Study Guide: A Three-Helix Minibinder Against a GRAM Domain

The target is a GRAM domain-containing protein from the Asgard group, and the binder is a 64-residue minibinder. Every complex and every outcome below is computed; nothing has been tested at the bench, so whether any of these designs really binds is unknown.

Target sequence: MVKKVFQKRISEIRDKFKGKNIIISLNSANFFGQDSYKSRQIRGNGVLVLTQEELYFEMWHPKKVLKIPTTTILKVEITKSFLRKSVFRKLLKVMFQNENGEEEAAAWWVSSLDKWIEELEKVKQ

Starting design: QNEAVKALAKEYVEDIKKEAKGASDEEQLRIVNDAINSPFDQVDLDDDEFAEFMDLLVEWLIED

Folding the sequences together gives this model.
Amino acid sequence: MVKKVFQKRISEIRDKFKGKNIIISLNSANFFGQDSYKSRQIRGNGVLVLTQEELYFEMWHPKKVLKIPTTTILKVEITKSFLRKSVFRKLLKVMFQNENGEEEAAAWWVSSLDKWIEELEKVKQ
Amino acid sequence: QNEAVKALAKEYVEDIKKEAKGASDEEQLRIVNDAINSPFDQVDLDDDEFAEFMDLLVEWLIED
């Protein structure tokens, strides 16, 4: 049954945060990509989690993990375009400094976008 | 009144469940993920209606 498969996959992801204080999370955030992947973009849905320490995304399938330490977040904004494409929905865009010291952005569609912006601005400092 | 949004979501969910029926666990993940991507290109809803539509899909397909 489809629901059991997803409950198992989502539990696998959420168990990584057992004992941590989750500020806000979403089991189905639609990932629109990130700058560093260039032509290797993988579009998909996954679990998005915010804690005091990180913004964490893990795709349901295929497995892809993006970890953004909150100390590396440079800017949080709403956009209707990403990777030079117009998107007819408001997206959460997060600009951050990646592991190579380069500025990079990633974007998602999330429900309750205003809440995500609010909580990200608080932890970004 | 979001009866139209609920009806659209119900049709979408039923189609997805039919496609995923009998598939392996990995294939079910792929099928649903692909299907949840397509509303961004295919449904003509305002932002509030779209959010409600997506919440219903998630509730009916992957959560309680």

In the starting model, binder helices 2 and 3 face the target. From helix 2, L29 lies against target V5, F6, R9 and H61, N33 hydrogen-bonds to target N45, and F40 sits among target N30, F32, R89 and W109. From helix 3, D47 forms a salt bridge with target R89, F50 and M54 lean on target W109, and I62 meets target F6, I10 and W60. Both chains have a W60, so each is labelled by its owner. In each round, substitutions are made to the current lead, which changes only when a round improves on it.

1. Q: Round 1 makes Q28->M and N33->S, both in binder helix 2. Q28 only grazes target M1, V2, V5 and F6. N33 hydrogen-bonds to the side chain and backbone of target N45 and also rests against target G44 and W60. What happens to predicted binding? A: Predicted affinity increases, and both substitutions carry forward. M28 now nestles against target M1, V2 and V5, while S33 has only light contact with target F6, W60 and H61. A likely reason is that methionine suits this greasy patch better than polar glutamine. The contacts don't explain why losing N33's hydrogen bonds does no visible harm.

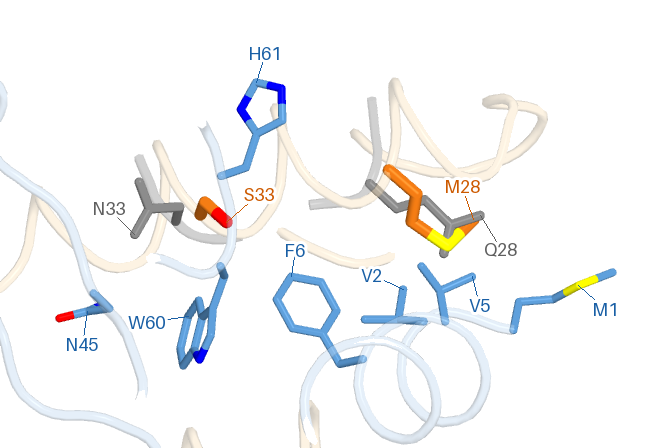
Close-up of Q28->M and N33->S with the old side chains in gray, the new ones in orange, and target residues including V2, V5, N45 and W60 in blue. Dashes in these pictures mark polar contacts in a single prediction; a bond that most other predictions lack is treated as absent in the text.

2. Q: Round 2 combines L29->F in helix 2, E59->L in helix 3 and E63->R in the tail. L29 covers target V5, F6, R9 and H61. The backbones of E59 and E63 hydrogen-bond to target K3, and E63's side chain reaches target N27. Does the trio help? A: It is predicted to bind worse than the current lead, so none is kept. F29 holds the old contacts and adds target W60, L59 merely brushes K3, and R63 keeps its backbone bond to K3 but loses N27. Phenylalanine's extra bulk may fit poorly in this patch, though three substitutions together leave the blame unassigned.

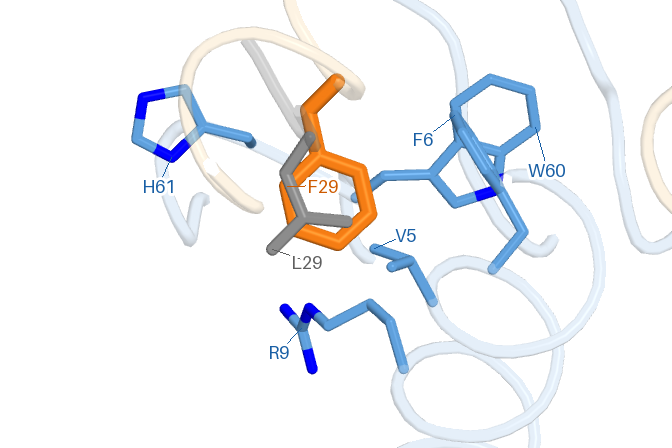
Close-up of L29->F beside target V5, F6, R9, W60 and H61.

3. Q: Round 3 brings D25->P near the start of helix 2, with A51->E and M54->I in helix 3. D25 sits against target V5, A51 has only a glancing contact with target W109, and M54 lies on W109. What is the verdict? A: Computed binding goes up, and all three join the current lead. P25 now just grazes V5, and I54 stays on W109. E51 gains the most contact, resting on W109 and S111 while its side chain hydrogen-bonds to the backbone of S112. That new polar link is a plausible contributor, but no variant separates it from its companions.

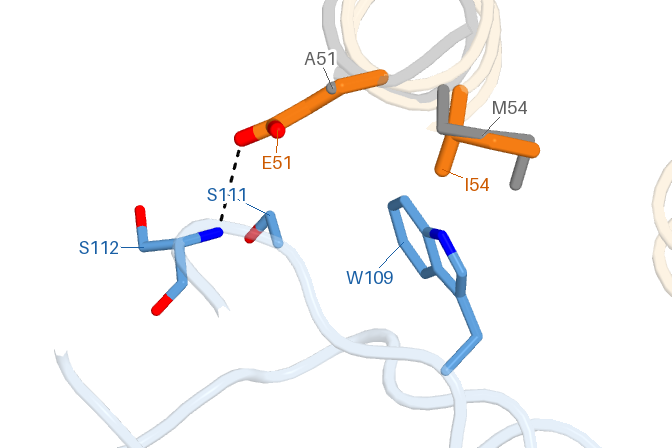
Close-up of A51->E and M54->I beside target W109, S111 and S112.

4. Q: Round 4 tests A23->K in the loop before helix 2, I62->L at the end of helix 3 and E63->N in the tail. A23 has no steady target contact, I62 lies on target F6 and W60, and E63 bonds to K3 through its backbone and to N27 through its side chain. Better or worse? A: Neither: the set is predicted to be tolerated, with affinity about level, and the current lead stays. K23 still touches nothing steadily, L62 keeps F6 and W60, and N63 only skims K3 and Q7. Leucine and isoleucine are similar in size and greasiness, which probably explains why position 62 accepts the exchange.

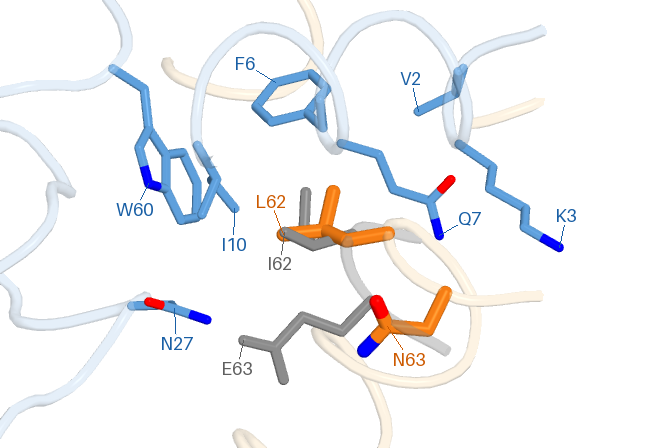
Close-up of I62->L and E63->N beside target K3, F6, N27 and W60.

5. Q: Round 5 applies S33->T in helix 2, with E59->R and L61->H in helix 3. S33 lightly touches target F6, N45, W60 and H61, while E59 and L61 both hydrogen-bond to K3 through their backbones. What follows? A: The trio is predicted to destabilize the complex strongly, and it is dropped. T33 keeps much the same light contacts, R59 has no steady contact, and H61 only grazes V2 and K3. The backbone bond from E63 to K3 disappears too. This loosening around K3 is a likely contributor, but the three substitutions cannot be separated.

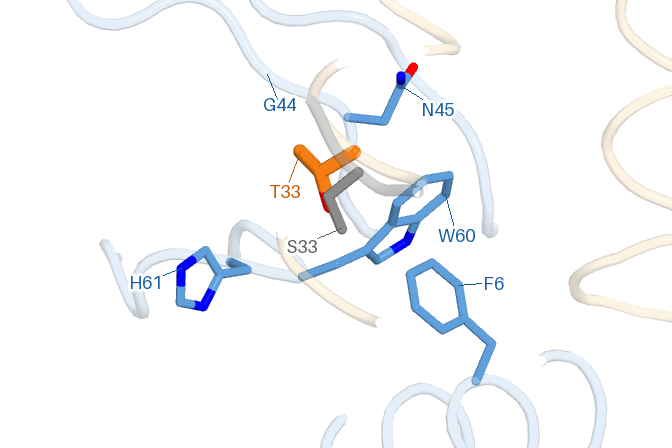
Close-up of S33->T beside target F6, G44, N45, W60 and H61.

6. Q: Round 6 pairs K17->Q in helix 1 with V32->I in helix 2. K17 has no steady target contact, and V32 rests on target V2 and F6. Does this small pair matter? A: Predicted affinity decreases, so the current lead is unchanged. Q17 still touches nothing steadily, and I32 meets the same V2 and F6. The contacts don't explain the drop.

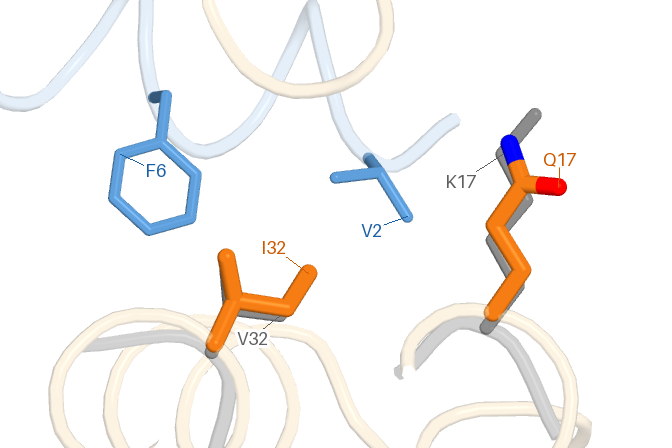
Close-up of V32->I and K17->Q, with target V2 and F6 drawn.

7. Q: Round 7 makes L29->Q and I36->V, both in helix 2. L29 covers target V5, F6, R9 and H61, and I36 lies against target W60. How does the pair fare? A: It is predicted to be badly damaging and is not kept. Q29 holds V5, F6 and H61 but loses R9, while V36 leaves W60 and only brushes N45. Glutamine is more polar than leucine and valine is smaller than isoleucine, so a weaker greasy contact is the likely cause, with the shares unknown.

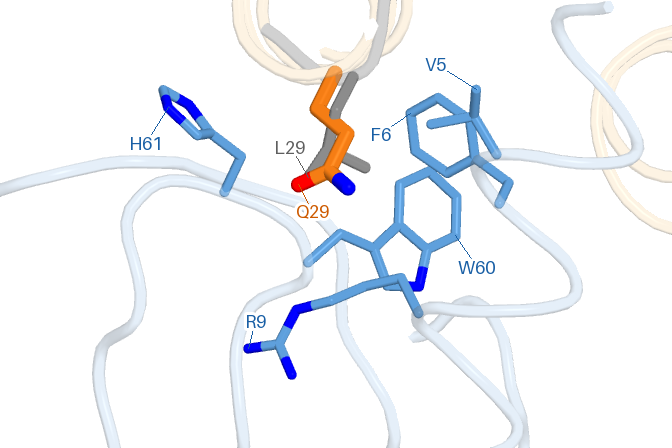
Close-up of L29->Q beside target V5, F6, R9, W60 and H61.

8. Q: Round 8 introduces P39->M late in helix 2 and D55->E in helix 3. Neither old residue has a steady target contact. Can such positions matter? A: Here the pair is predicted to be advantageous, and both substitutions carry forward. M39 still touches nothing steadily, and E55 barely reaches target S111, so direct contacts explain little. One possible reason is indirect: proline fits poorly within helices and methionine fits well, so helix 2 may be better supported.

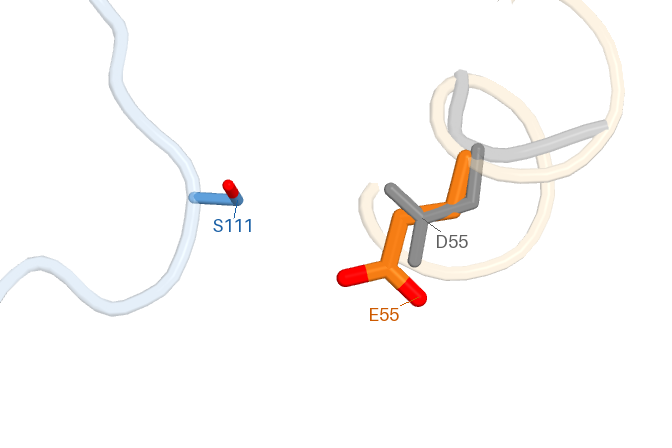
Close-up of D55->E beside target S111.

9. Q: Round 9 combines I36->M and F40->M in helix 2 with E63->R in the tail. I36 rests on target N45 and W60, F40 on N30, F32 and W109, and E63 bonds to K3 and N27. What is the result? A: Computed binding holds about steady, and the current lead stays. M36 keeps N45 but leaves W60. M40 retains all three of its partners and adds a backbone hydrogen bond to R89, while R63 only skims K3 and Q7. Methionine is also greasy and flexible, which may be why the helix 2 positions cope.

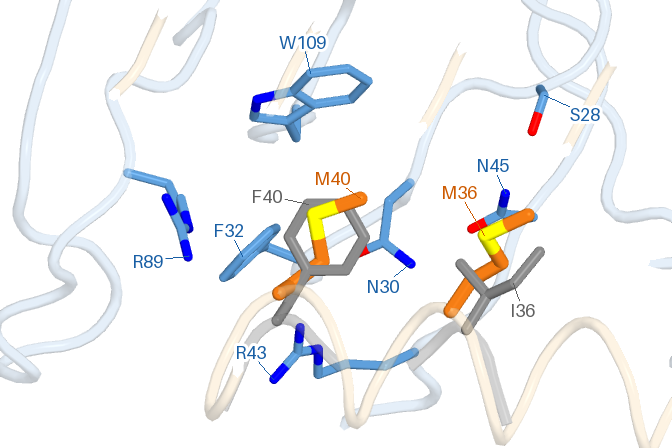
Close-up of F40->M and I36->M beside target N30, F32, N45, R89 and W109.

10. Q: Round 10 makes F40->L in helix 2, with D47->R and W60->M in helix 3. F40 contacts target N30, F32 and W109, D47 forms a salt bridge with R89, and the binder's W60 grazes K3. What does the model predict? A: A large loss of affinity, so all three are discarded. L40 keeps N30 and W109 but not F32, and its backbone bonds to R89. R47 lightly touches K90 and L113, and M60 still grazes K3. Placing a positive arginine near positive R89 and K90 likely hurts, although the other two changes may share the blame.

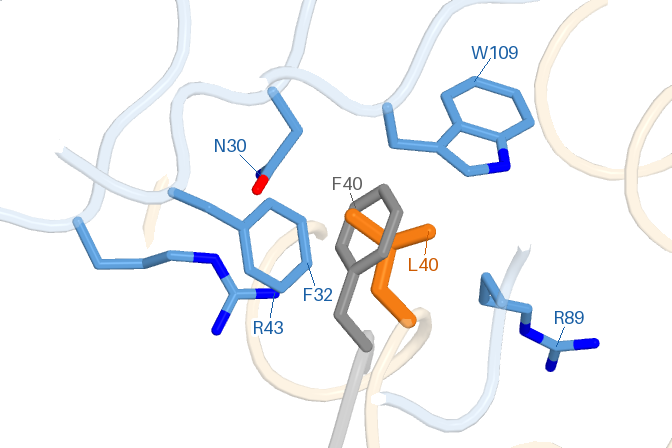
Close-up of F40->L beside target N30, F32, R43, R89 and W109.

11. Q: Round 11 returns to L29->F, now with I54->T in helix 3. L29 covers target V5, F6, R9 and H61, and I54 lies on W109. Does the new pairing change the picture? A: The pair is predicted to bind worse, and the current lead remains. F29 again keeps L29's partners and adds W60, and T54 stays on W109. Nearby, S33 loses its hydrogen bonds to N45 and R30 leaves H61. Phenylalanine's bulk may disturb its neighbours, but threonine, more polar than isoleucine, could also contribute.

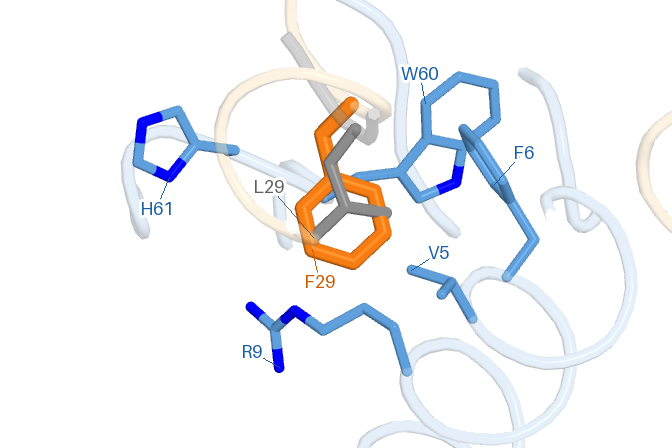
Close-up of L29->F in its second appearance, beside target V5, F6, R9, W60 and H61.

12. Q: Round 12 joins N37->D in helix 2 to E59->L in helix 3. N37 hydrogen-bonds to target N30, N45 and the backbone of R43, and E59's backbone bonds to K3. Which way does affinity go? A: Hardly anywhere: the pair is predicted to be tolerated, and the current lead is kept. D37 retains N30 and N45 and forms a salt bridge with R43, while L59 keeps the backbone bond to K3. Aspartate's negative charge suits positive R43, which probably makes up for the lost backbone link there.

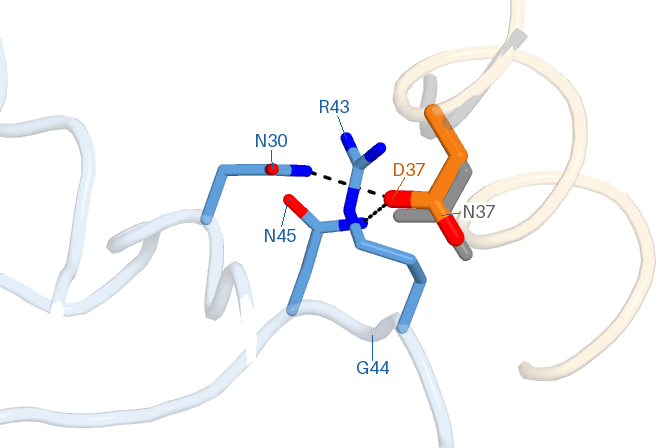
Close-up of N37->D beside target N30, R43, G44 and N45.

13. Q: Round 13 makes D47->I and L61->N, both in helix 3. D47 holds R89 in a salt bridge, and L61 grazes target V2, K3 and F6. What becomes of the complex? A: It is predicted to be heavily destabilized, and neither change is kept. The binder shifts on the target: I47 now lies against W109, V110 and S111, N61 only grazes K3, and S33 loses its bonds to N45. Isoleucine cannot pair with R89's charge, a likely part of the loss, though the shift and the second substitution blur the cause.

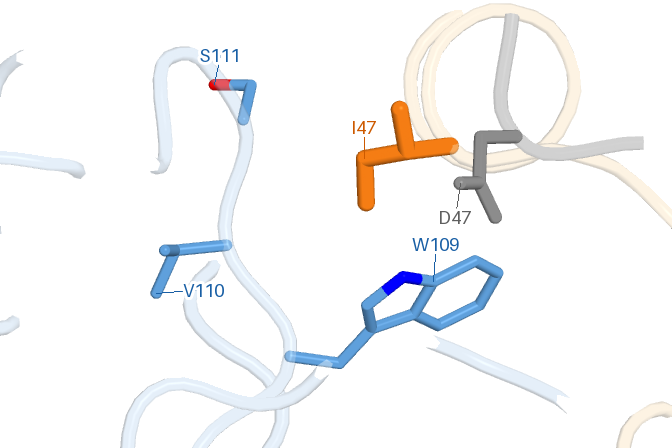
Close-up of D47->I, with the old binder laid onto the new pose, beside target W109, V110 and S111.

14. Q: Round 14 places tyrosine at two sites, N37->Y in helix 2 and I62->Y in helix 3. N37 bonds to N30, N45 and the backbone of R43, while I62 rests on F6 and W60. Do larger side chains pay off? A: Computed binding goes down sharply, and the current lead stands. Y37 spreads over N30, F32, R43 and G44 and bonds to the backbones of F31 and G44, and Y62 extends to I10 and S28. Wider contact evidently does not guarantee a better score. The added bulk may strain the surroundings, since S33 and E59 lose existing hydrogen bonds.

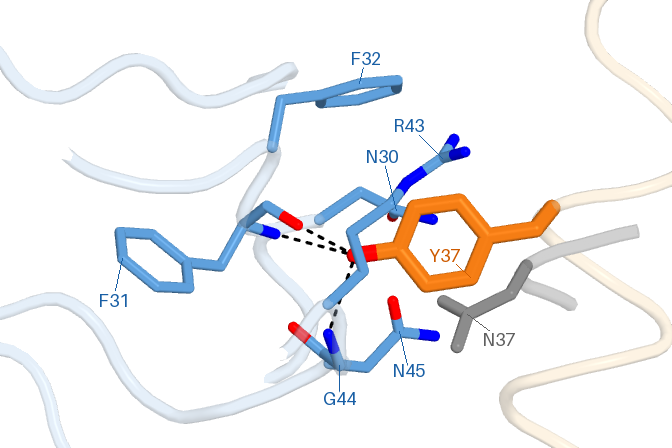
Close-up of N37->Y beside target N30, F31, F32, R43, G44 and N45.

15. Q: Round 15 reverses an earlier change with M28->Q and adds E63->Y. M28 rests on target V2 and V5, and E63 bonds to K3 and N27. What does the model say? A: Predicted affinity decreases, so M28 and E63 stay. Q28 has only light contact with M1, V2, V5 and F6, and Y63 keeps its bond to N27 but loses K3. As in round 1, polar glutamine seems a poorer match than methionine for this greasy patch, but Y63 may also be at fault.

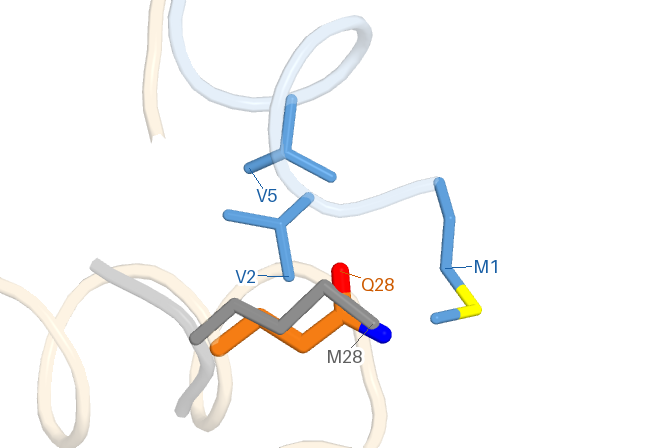
Close-up of M28->Q beside target M1, V2 and V5.

16. Q: Round 16 makes L45->W in the loop before helix 3 and D47->E in that helix. L45's backbone hydrogen-bonds to R89, and D47's side chain forms a salt bridge with the same residue. Is a longer acid an equal substitute? A: Not in this pairing, which is predicted to bind worse and is set aside. W45 only brushes R89, and E47 forms its salt bridge with K90 instead. Both links to R89 are therefore lost, a plausible reason for the decline, but the two substitutions remain entangled.

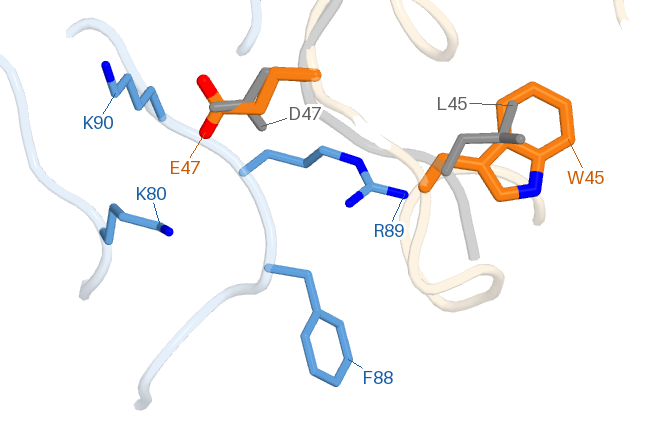
Close-up of D47->E and L45->W beside target K80, F88, R89 and K90.

17. Q: Round 17 combines L29->E in helix 2 with F50->L in helix 3. L29 covers V5, F6, R9 and H61, and F50 lies on R89 and W109. Can a new charge at position 29 pay its way? A: The pair is predicted to be severely damaging, and the current lead is unchanged. E29 gains a salt bridge with R9 and stays near F6 but leaves V5 and H61. L50 keeps its partners, while D47 loses its salt bridge with R89. A charged side chain probably sits poorly beside greasy V5 and F6, though F50->L may add to the loss.

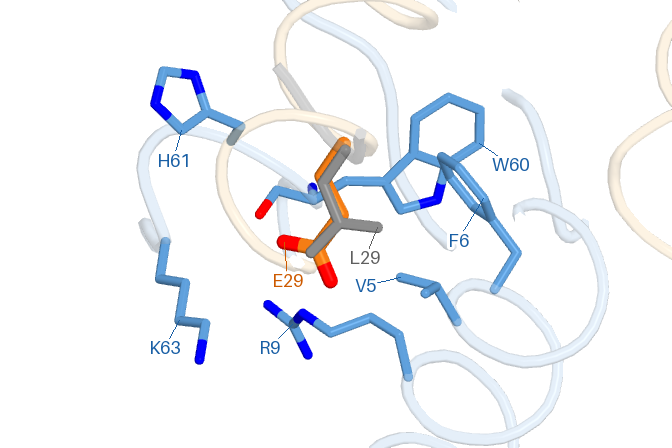
Close-up of L29->E beside target V5, F6, R9, W60, H61 and K63.

The overall best is the lead from round 8, which carries D25->P, Q28->M, N33->S, P39->M, A51->E, M54->I and D55->E. Its predicted affinity is far higher than that of the starting design.

Final design: QNEAVKALAKEYVEDIKKEAKGASPEEMLRIVSDAINSMFDQVDLDDDEFEEFIELLVEWLIED

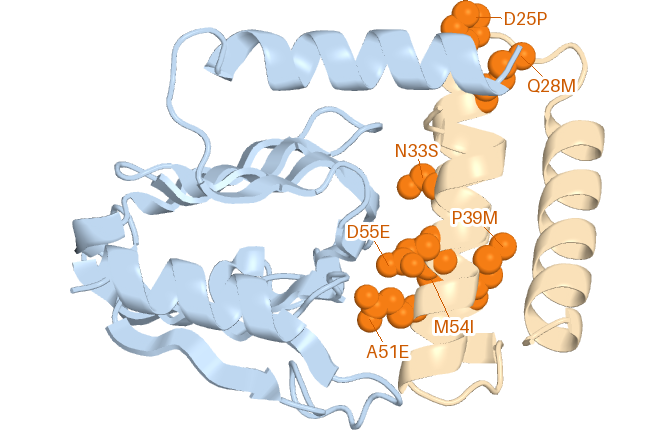
The whole final complex, with the target in pale blue, the binder in pale orange, and the side chains that differ from the start as orange spheres.

What does this target want from a binder? The predictions favor a greasy face on helix 2. Leucine at 29 suits target V5, F6 and H61: phenylalanine, glutamine and glutamate all appear in losing rounds, always with companions. Methionine at 28 suits V2 and V5, as two combined rounds suggest. Position 36 favors isoleucine against target W60, with methionine tolerated in one mixture and valine present in a poor one. Phenylalanine at 40 serves N30, F32 and W109; methionine also appears tolerable there, while leucine's effect is unresolved.

Polar positions need the right size and charge. Position 37 favors asparagine or aspartate near N30, R43 and N45, and tyrosine is a risk. Serine works at 33, while threonine has no clear verdict. At 47, aspartate paired with R89 is favored: arginine, isoleucine and glutamate all accompany losses, so a positive charge there is especially doubtful.

On helix 3, glutamate at 51 and isoleucine at 54 fit the W109 to S112 stretch, but they arrived together with P25. Position 62 takes isoleucine or leucine against F6 and W60, whereas tyrosine appears in a poor round. Position 63 looks more forgiving, since asparagine and arginine both occur in level rounds. Overall, the predictions advise against putting polar or charged groups into the V2, V5 and F6 patch, giving up the pairing with R89, or assuming that a larger side chain with wider contact must bind better.